User: Acyl carrier protein from Enterobacteriaceae presents a greasy helical patch bordered by acidic side chains. How does an antibody cover the hydrocarbon while satisfying the charges beside it?

The target sequence: MNNEEALSVIKNIIFEVNGTPVNDINPNDSLITKLAMDSVELIEFLIRLEEFGVKISESQLTDALTVERISQMIVK

The starting Fv: VH: EVQLVESGGGLVQPGGSLRLSCAASGFNLYYNIIHWVRQAPGKGLEWVASIIRLLGLSYYADSVKGRFTISADTSKNTAYLQMNSLRAEDTAVYYCAREVYKTGRDKYRKLDYWGQGTLVTVSS VL: DIQMTQSPSSLSASVGDRVTITCRASQDIGNNLAWYQQKPGKAPKLLIYSATILQSGVPSRFSGSRSGTDFTLTISSLQPEDFATYYCQQFGSGNIPATFGQGTKVEIK

Co-folded model of the target and the binder:
Amino acid sequence: MNNEEALSVIKNIIFEVNGTPVNDINPNDSLITKLAMDSVELIEFLIRLEEFGVKISESQLTDALTVERISQMIVK
Amino acid sequence: EVQLVESGGGLVQPGGSLRLSCAASGFNLYYNIIHWVRQAPGKGLEWVASIIRLLGLSYYADSVKGRFTISADTSKNTAYLQMNSLRAEDTAVYYCAREVYKTGRDKYRKLDYWGQGTLVTVSS
Amino acid sequence: DIQMTQSPSSLSASVGDRVTITCRASQDIGNNLAWYQQKPGKAPKLLIYSATILQSGVPSRFSGSRSGTDFTLTISSLQPEDFATYYCQQFGSGNIPATFGQGTKVEIK
Repeated sequence: MNNEEALSVIKNIIFEVNGTPVNDINPNDSLITKLAMDSVELIEFLIRLEEFGVKISESQLTDALTVERISQMIVK
Repeated sequence: EVQLVESGGGLVQPGGSLRLSCAASGFNLYYNIIHWVRQAPGKGLEWVASIIRLLGLSYYADSVKGRFTISADTSKNTAYLQMNSLRAEDTAVYYCAREVYKTGRDKYRKLDYWGQGTLVTVSS
Repeated sequence: DIQMTQSPSSLSASVGDRVTITCRASQDIGNNLAWYQQKPGKAPKLLIYSATILQSGVPSRFSGSRSGTDFTLTISSLQPEDFATYYCQQFGSGNIPATFGQGTKVEIK
């Protein structure tokens, strides 16, 4: 899938998990700081990403993990 | 069938160490939250520690920080509580419990399955 | 930190009585509260989650309600097997830890 498709997929997952409207989600948004995902929301989000073949390592799960970075992992 | 079985409790002197195990079956520990909750004789429930293996995160009550370490071995589907520098006030029955949750608009969190507990006695 | 104040610490009641136990949260936690029953020598058992939702397999005489930061567990007609200690637990921080009330012991009058 292309970059636009990947971003759309991720924004929809964030909406389903955390309730943030898709139009309020920006590519540079950090999952942890800007989107403020709590522990259970992060678990569900990461499980959903595994359905797309993306597995986030512990070292990657930081304040610097953005929507855009995750979309680049899907496109690969 | 979901089941949690604690083991490793016993009598230990102050300053000693003990490792508790929480063997899980019927679910994958990796994708769940595991809690240790203790209960001193005649007292209430006190949260001690939690592990979220998928996120690589562990949390501790202030009363045990620096002394206790929670970990998990996903190949054995087992969580552990390493307890060092034990004190008399650590005397309790130690339970492990599974948290389940739902996200989104109708979200919830609950501890639906608990082990039967293992007794730790810290005494001279 | 979110403090849970549970009351009463104990009560005496007869079979058939209506029993009410309360927990008050130190701040708004929404419906993020669970109730547990514990009998002597046994692990706690989940009764109610999300303040009002009955766990599968729990008798309908148990119910939960919320008014602001005040939460109530009600047993509409106390049965012999209901003599136990009851605890609330809050999940209001959205993260860990999730703390417990002090407990309420329900004894035979």

Advisor: This one meets target V40, I43 and L46 with hydrophobic side chains, and D38, E41 and E58 with basic ones. H: and L: mark the heavy and light chains, each numbered sequentially, and unprefixed residues are the target's. All structures and shifts in binding are computed, and none is confirmed by experiment.

User: H:L54 rests against I43 and L46, and H:R109 against V40. What does H:L54N/H:R109F do?

Advisor: It gives a large predicted loss, with no reliable placement on the target. Asparagine may be too polar for that patch, but the two edits cannot be separated.

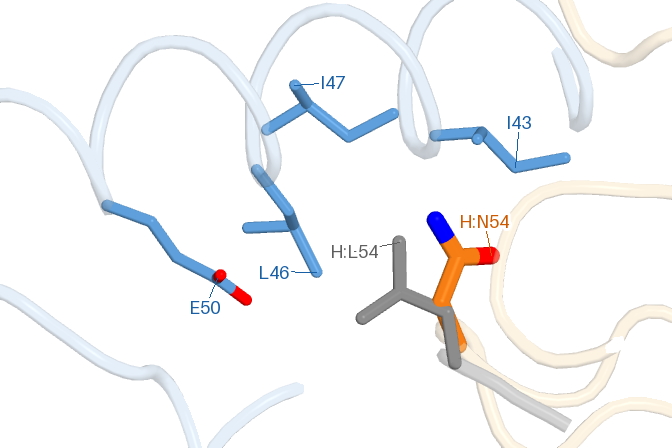
H:L54N overlaid on the earlier pose near I43, L46, I47 and E50, with the old side chain gray, the new orange and target residues blue. The close-ups each come from a single predicted structure, whose polar contacts are dashed; the description keeps to bonds found in a majority of the models.

User: H:Y101 covers V40 and I43, while H:K107 forms salt bridges with D38 and E41. What about H:Y101W/H:K107Y?

Advisor: The pair comes out far behind in the prediction, and its pose is uncertain. Tyrosine gives up the positive charge and tryptophan may crowd the helix; either could be responsible.

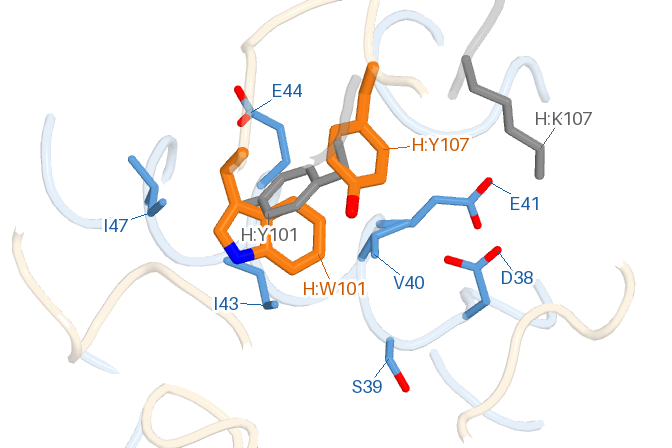
H:Y101W/H:K107Y overlaid on the earlier pose near D38, V40, E41 and I43.

User: H:I33 touches I43, and L:N95 lies against D38 while hydrogen bonding to S39. How does H:I33Y/L:N95T fare?

Advisor: The calculation strongly disfavors it and settles on no clear arrangement. The tyrosine could be too bulky, or the threonine too short to reach S39.

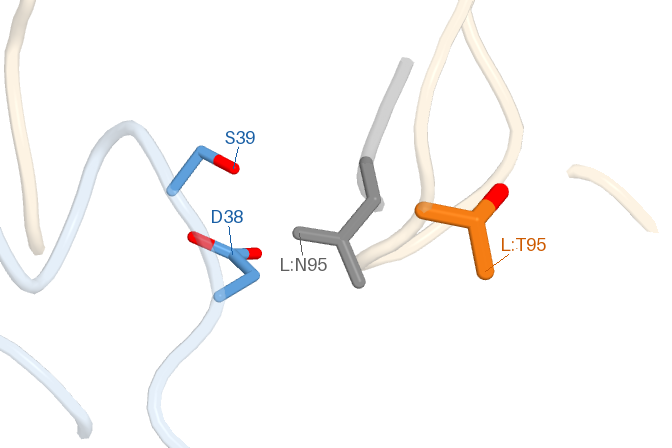
L:N95T overlaid on the earlier pose near D38 and S39.

User: And H:L54E alone, replacing the leucine against I43 and L46?

Advisor: It is expected to hurt badly. No trustworthy pose emerges, but burying a carboxylate against hydrocarbon would strip its water without offering a partner.

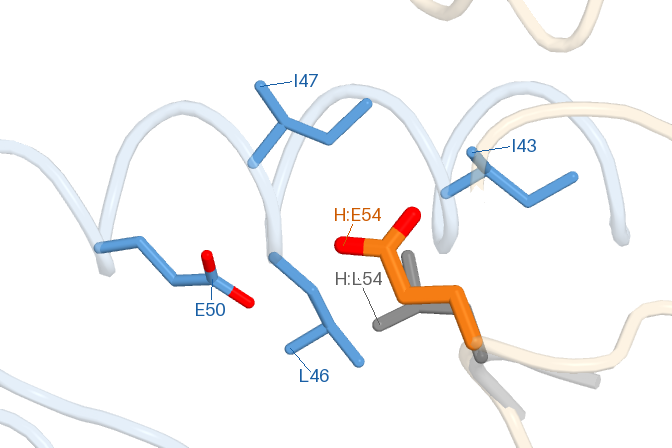
H:L54E overlaid on the earlier pose near I43, L46 and E50.

User: H:L55 nestles among S39, L42, I43, L46 and L61, whereas H:E99 only grazes V40. What follows from H:L55F/H:E99R?

Advisor: A large predicted loss, with the complex unresolved. A rigid ring may not fit the leucine's hollow, though the charge reversal could also contribute.

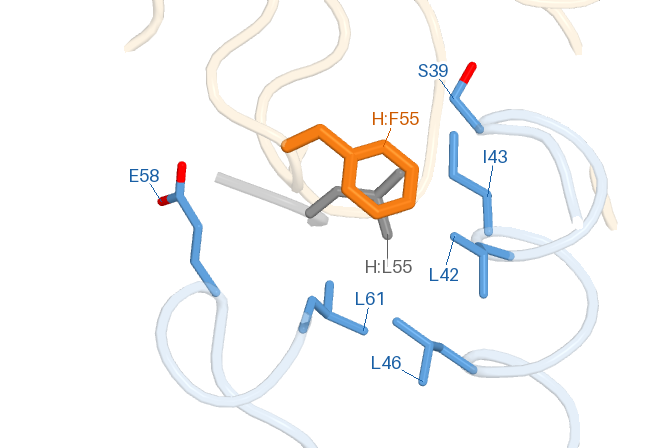
H:L55F among S39, L42, I43, L46 and L61.

User: H:Y31, in CDR-H1, touches I47 and hydrogen bonds to E50. What does H:Y31I change?

Advisor: It comes out behind in the prediction. Isoleucine keeps the I47 contact but cannot bond to E50, which suggests that the tyrosine hydroxyl matters.

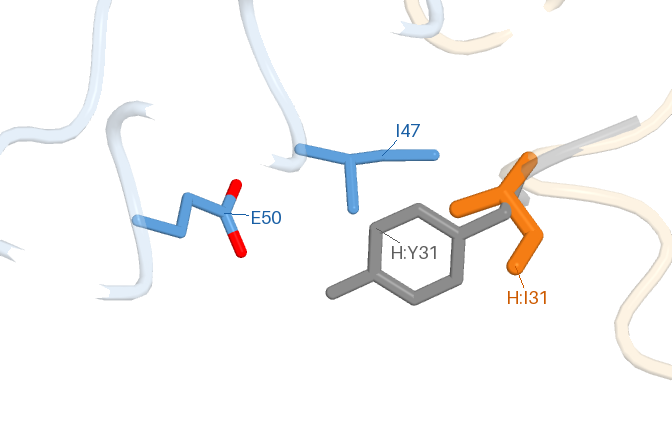
H:Y31I beside I47 and E50.

User: H:G104, in CDR-H3, shares a backbone hydrogen bond with V17. What about H:G104H?

Advisor: The calculation disfavors it, leaving the placement doubtful. The loop may need glycine's small size or flexibility to approach V17.

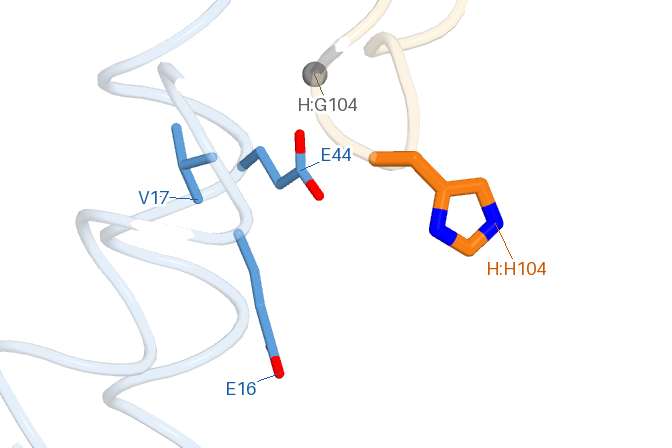
H:G104H near E16, V17 and E44.

User: L:G94, in CDR-L3, hardly reaches D38 and S39. What about L:G94R?

Advisor: This is a predicted gain, and it replaces the starting design as the baseline. Arginine lies against A36 and hydrogen bonds to its backbone, although L:N95 loses its bond to the S39 side chain. Added reach and positive charge probably suit this acidic edge.

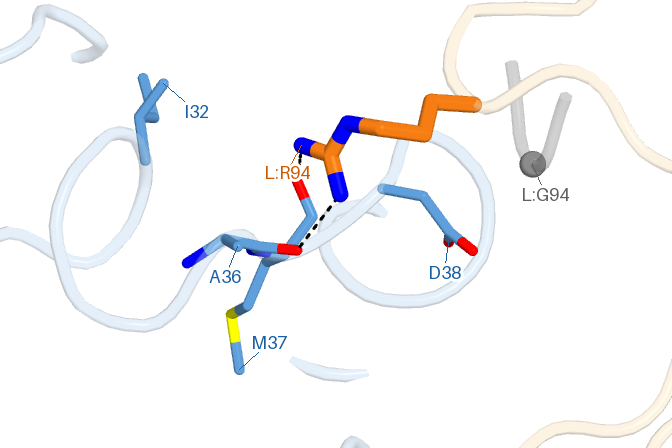
L:G94R near I32, A36, M37 and D38.

User: How does H:L55M do in the hollow lined by S39, L42, I43, L46 and L61?

Advisor: It falls far behind in the prediction. Methionine retains only I43, L46 and L61. Elsewhere, H:L54 gains contact with I47, H:L57 with E58, and L:R94 a backbone bond to S39, but the polar links from H:Y31 to E50, H:R53 to E58 and H:Y59 to S39 disappear. The unbranched chain seems to seat the antibody differently.

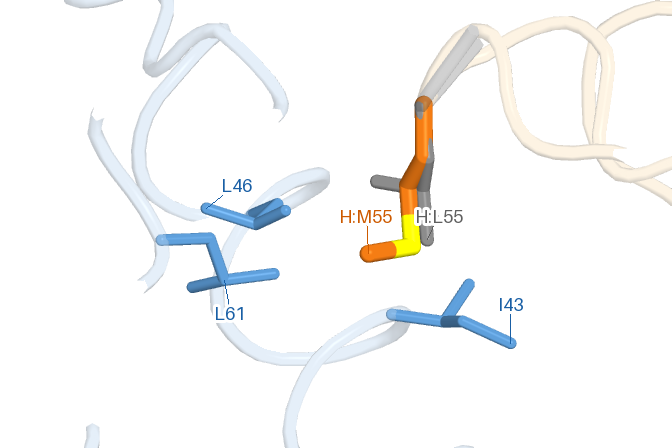
H:L55M near I43, L46 and L61, with the old binder overlaid on the new pose.

User: What does H:G104E do where glycine bonds to the V17 backbone?

Advisor: It brings a large predicted loss and no dependable pose. Together with histidine, it suggests that side chains fit poorly here, and repulsion from nearby E16 may add to the cost.

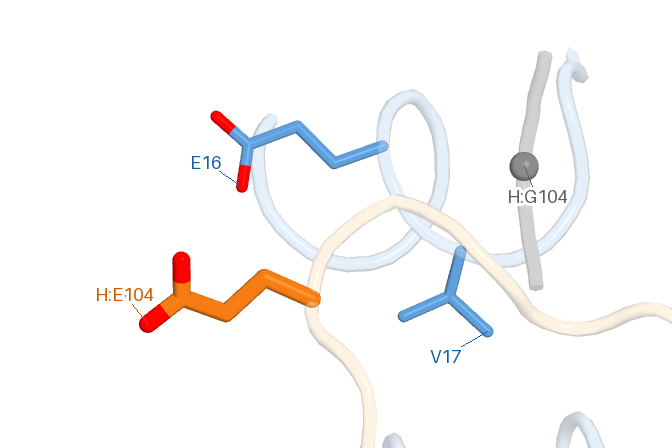
H:G104E overlaid on the earlier pose near E16 and V17.

User: H:T103 sits among V17, V40, E41 and E44. How about H:T103Y?

Advisor: It is expected to hurt greatly. Its contacts are unclear, but a space that fits threonine probably cannot hold an aromatic ring.

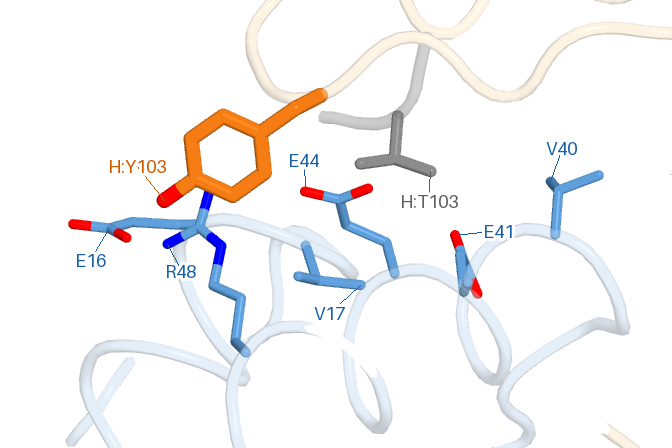
H:T103Y overlaid on the earlier pose near V17, V40, E41 and E44.

User: This round edits the tyrosine over V40 and I43 and the lysine paired with D38 and E41. How does H:Y101F/H:K107R fare?

Advisor: The calculation favors it, and both edits join the baseline. Each new residue keeps the same partners, so the contacts alone do not explain the gain. Phenylalanine sheds a hydroxyl beside hydrocarbon, and arginine may span the acids better, but neither edit can be credited alone.

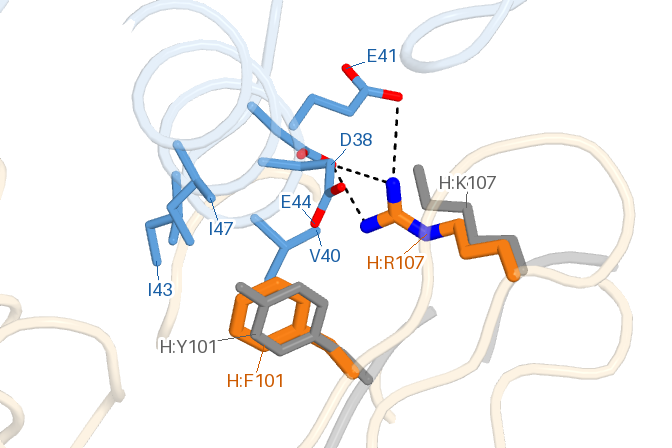
H:Y101F/H:K107R near D38, V40, E41 and I43.

User: In this baseline, L:R94 bonds to the A36 backbone and also forms salt bridges with D38 and E41. What about L:R94L?

Advisor: The predicted loss is large, and no convincing complex forms. Leucine's side chain offers neither charge nor hydrogen bonds, so filling the space is apparently not enough.

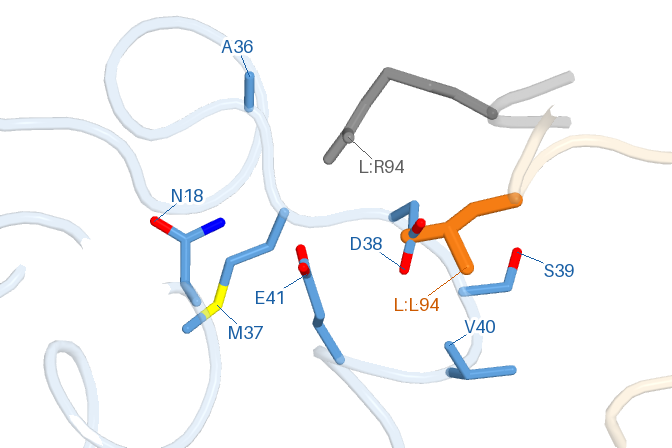
L:R94L overlaid on the earlier pose near A36, D38 and E41.

User: And H:I33R, at the isoleucine touching I43?

Advisor: It comes out behind in the prediction. Arginine trades I43 for a hydrogen bond to S39, while H:Y59 and L:I96 lose their contacts with that serine. The new bond probably does not repay the lost packing.

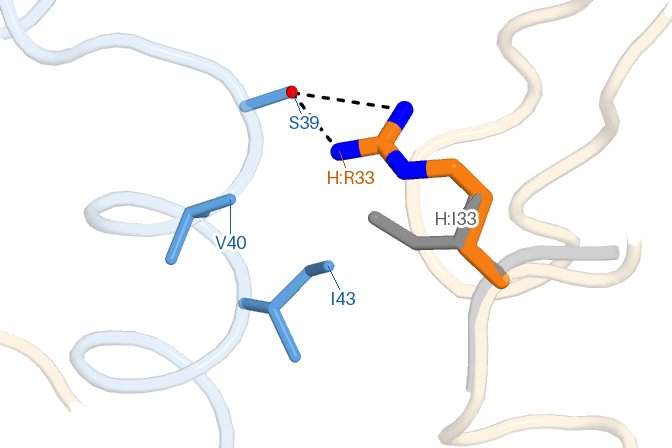
H:I33R near S39, V40 and I43.

User: H:Y31 now lies against both I47 and E50, still bonding to the latter. What does H:Y31R do?

Advisor: It is strongly disfavored by the calculation, with an uncertain pose. Arginine could in principle pair with E50, but this result and the isoleucine one suggest that the spot prefers a ring and hydroxyl together.

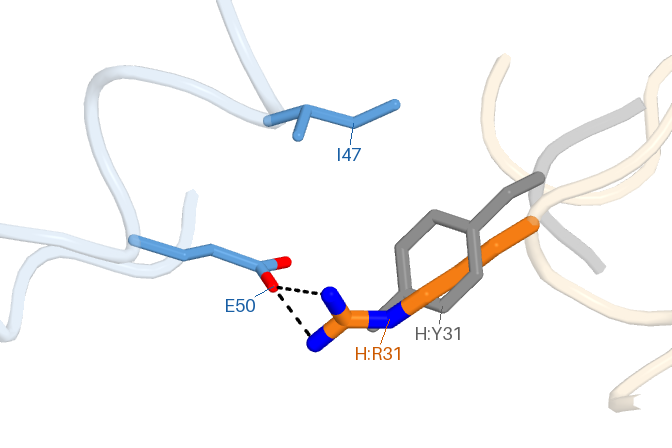
H:Y31R beside I47 and E50.

User: H:R107 pairs with D38 and E41. What about H:R107S?

Advisor: That is a large predicted loss. The placement is unreliable, but short, neutral serine cannot form those salt bridges, which is the likely cause.

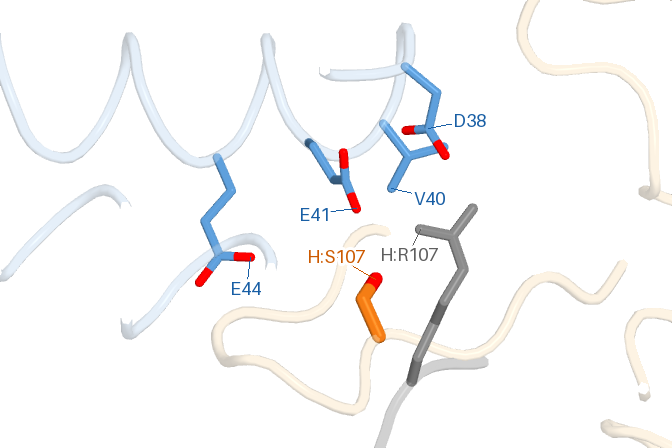
H:R107S near D38, V40, E41 and E44.

User: L:I96 rests against S39. How does L:I96L fare?

Advisor: It is expected to help and becomes the baseline. Leucine makes no lasting contact with the target, and H:Y59 loses its hydrogen bond to S39, so the contacts leave this gain unexplained.

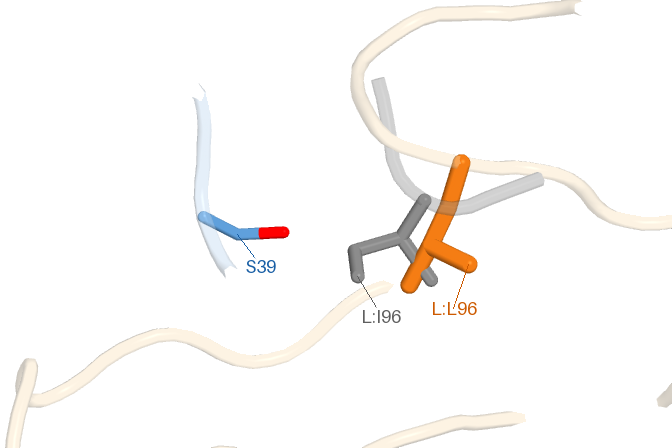
L:I96L near S39.

User: Which design is best overall?

Advisor: The one carrying H:Y101F/H:K107R/L:G94R/L:I96L, which comes out far ahead of the start in the prediction and has a confidently modelled interface.

Its sequence: VH: EVQLVESGGGLVQPGGSLRLSCAASGFNLYYNIIHWVRQAPGKGLEWVASIIRLLGLSYYADSVKGRFTISADTSKNTAYLQMNSLRAEDTAVYYCAREVFKTGRDRYRKLDYWGQGTLVTVSS VL: DIQMTQSPSSLSASVGDRVTITCRASQDIGNNLAWYQQKPGKAPKLLIYSATILQSGVPSRFSGSRSGTDFTLTISSLQPEDFATYYCQQFGSRNLPATFGQGTKVEIK

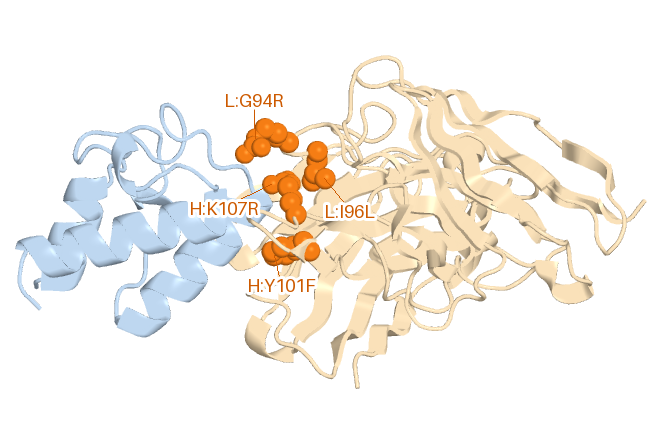
The final complex, with the target pale blue, the binder pale orange and side chains that differ from the start as orange spheres.

User: What does this target want from a binder?

Advisor: The predictions favor a closely fitted hydrophobic center: leucines at H:54 and H:55 over I43 and L46, isoleucine at H:33 against I43, and a phenyl ring at H:101 over V40 and I43. Near V17, they favor keeping H:T103 small and H:G104 free of a side chain.

At the acidic rim, they favor arginines at L:94 and H:107 facing D38 and E41, and tyrosine at H:31 for E50. The modelled interface also retains H:R53 against E58 and L:N95 against the S39 backbone, and leucine is preferred at L:96 for no evident reason.

They disfavor putting charge into the hydrophobic center, reshaping H:L55, adding bulk near V17, and removing the positive charges beside D38 and E41.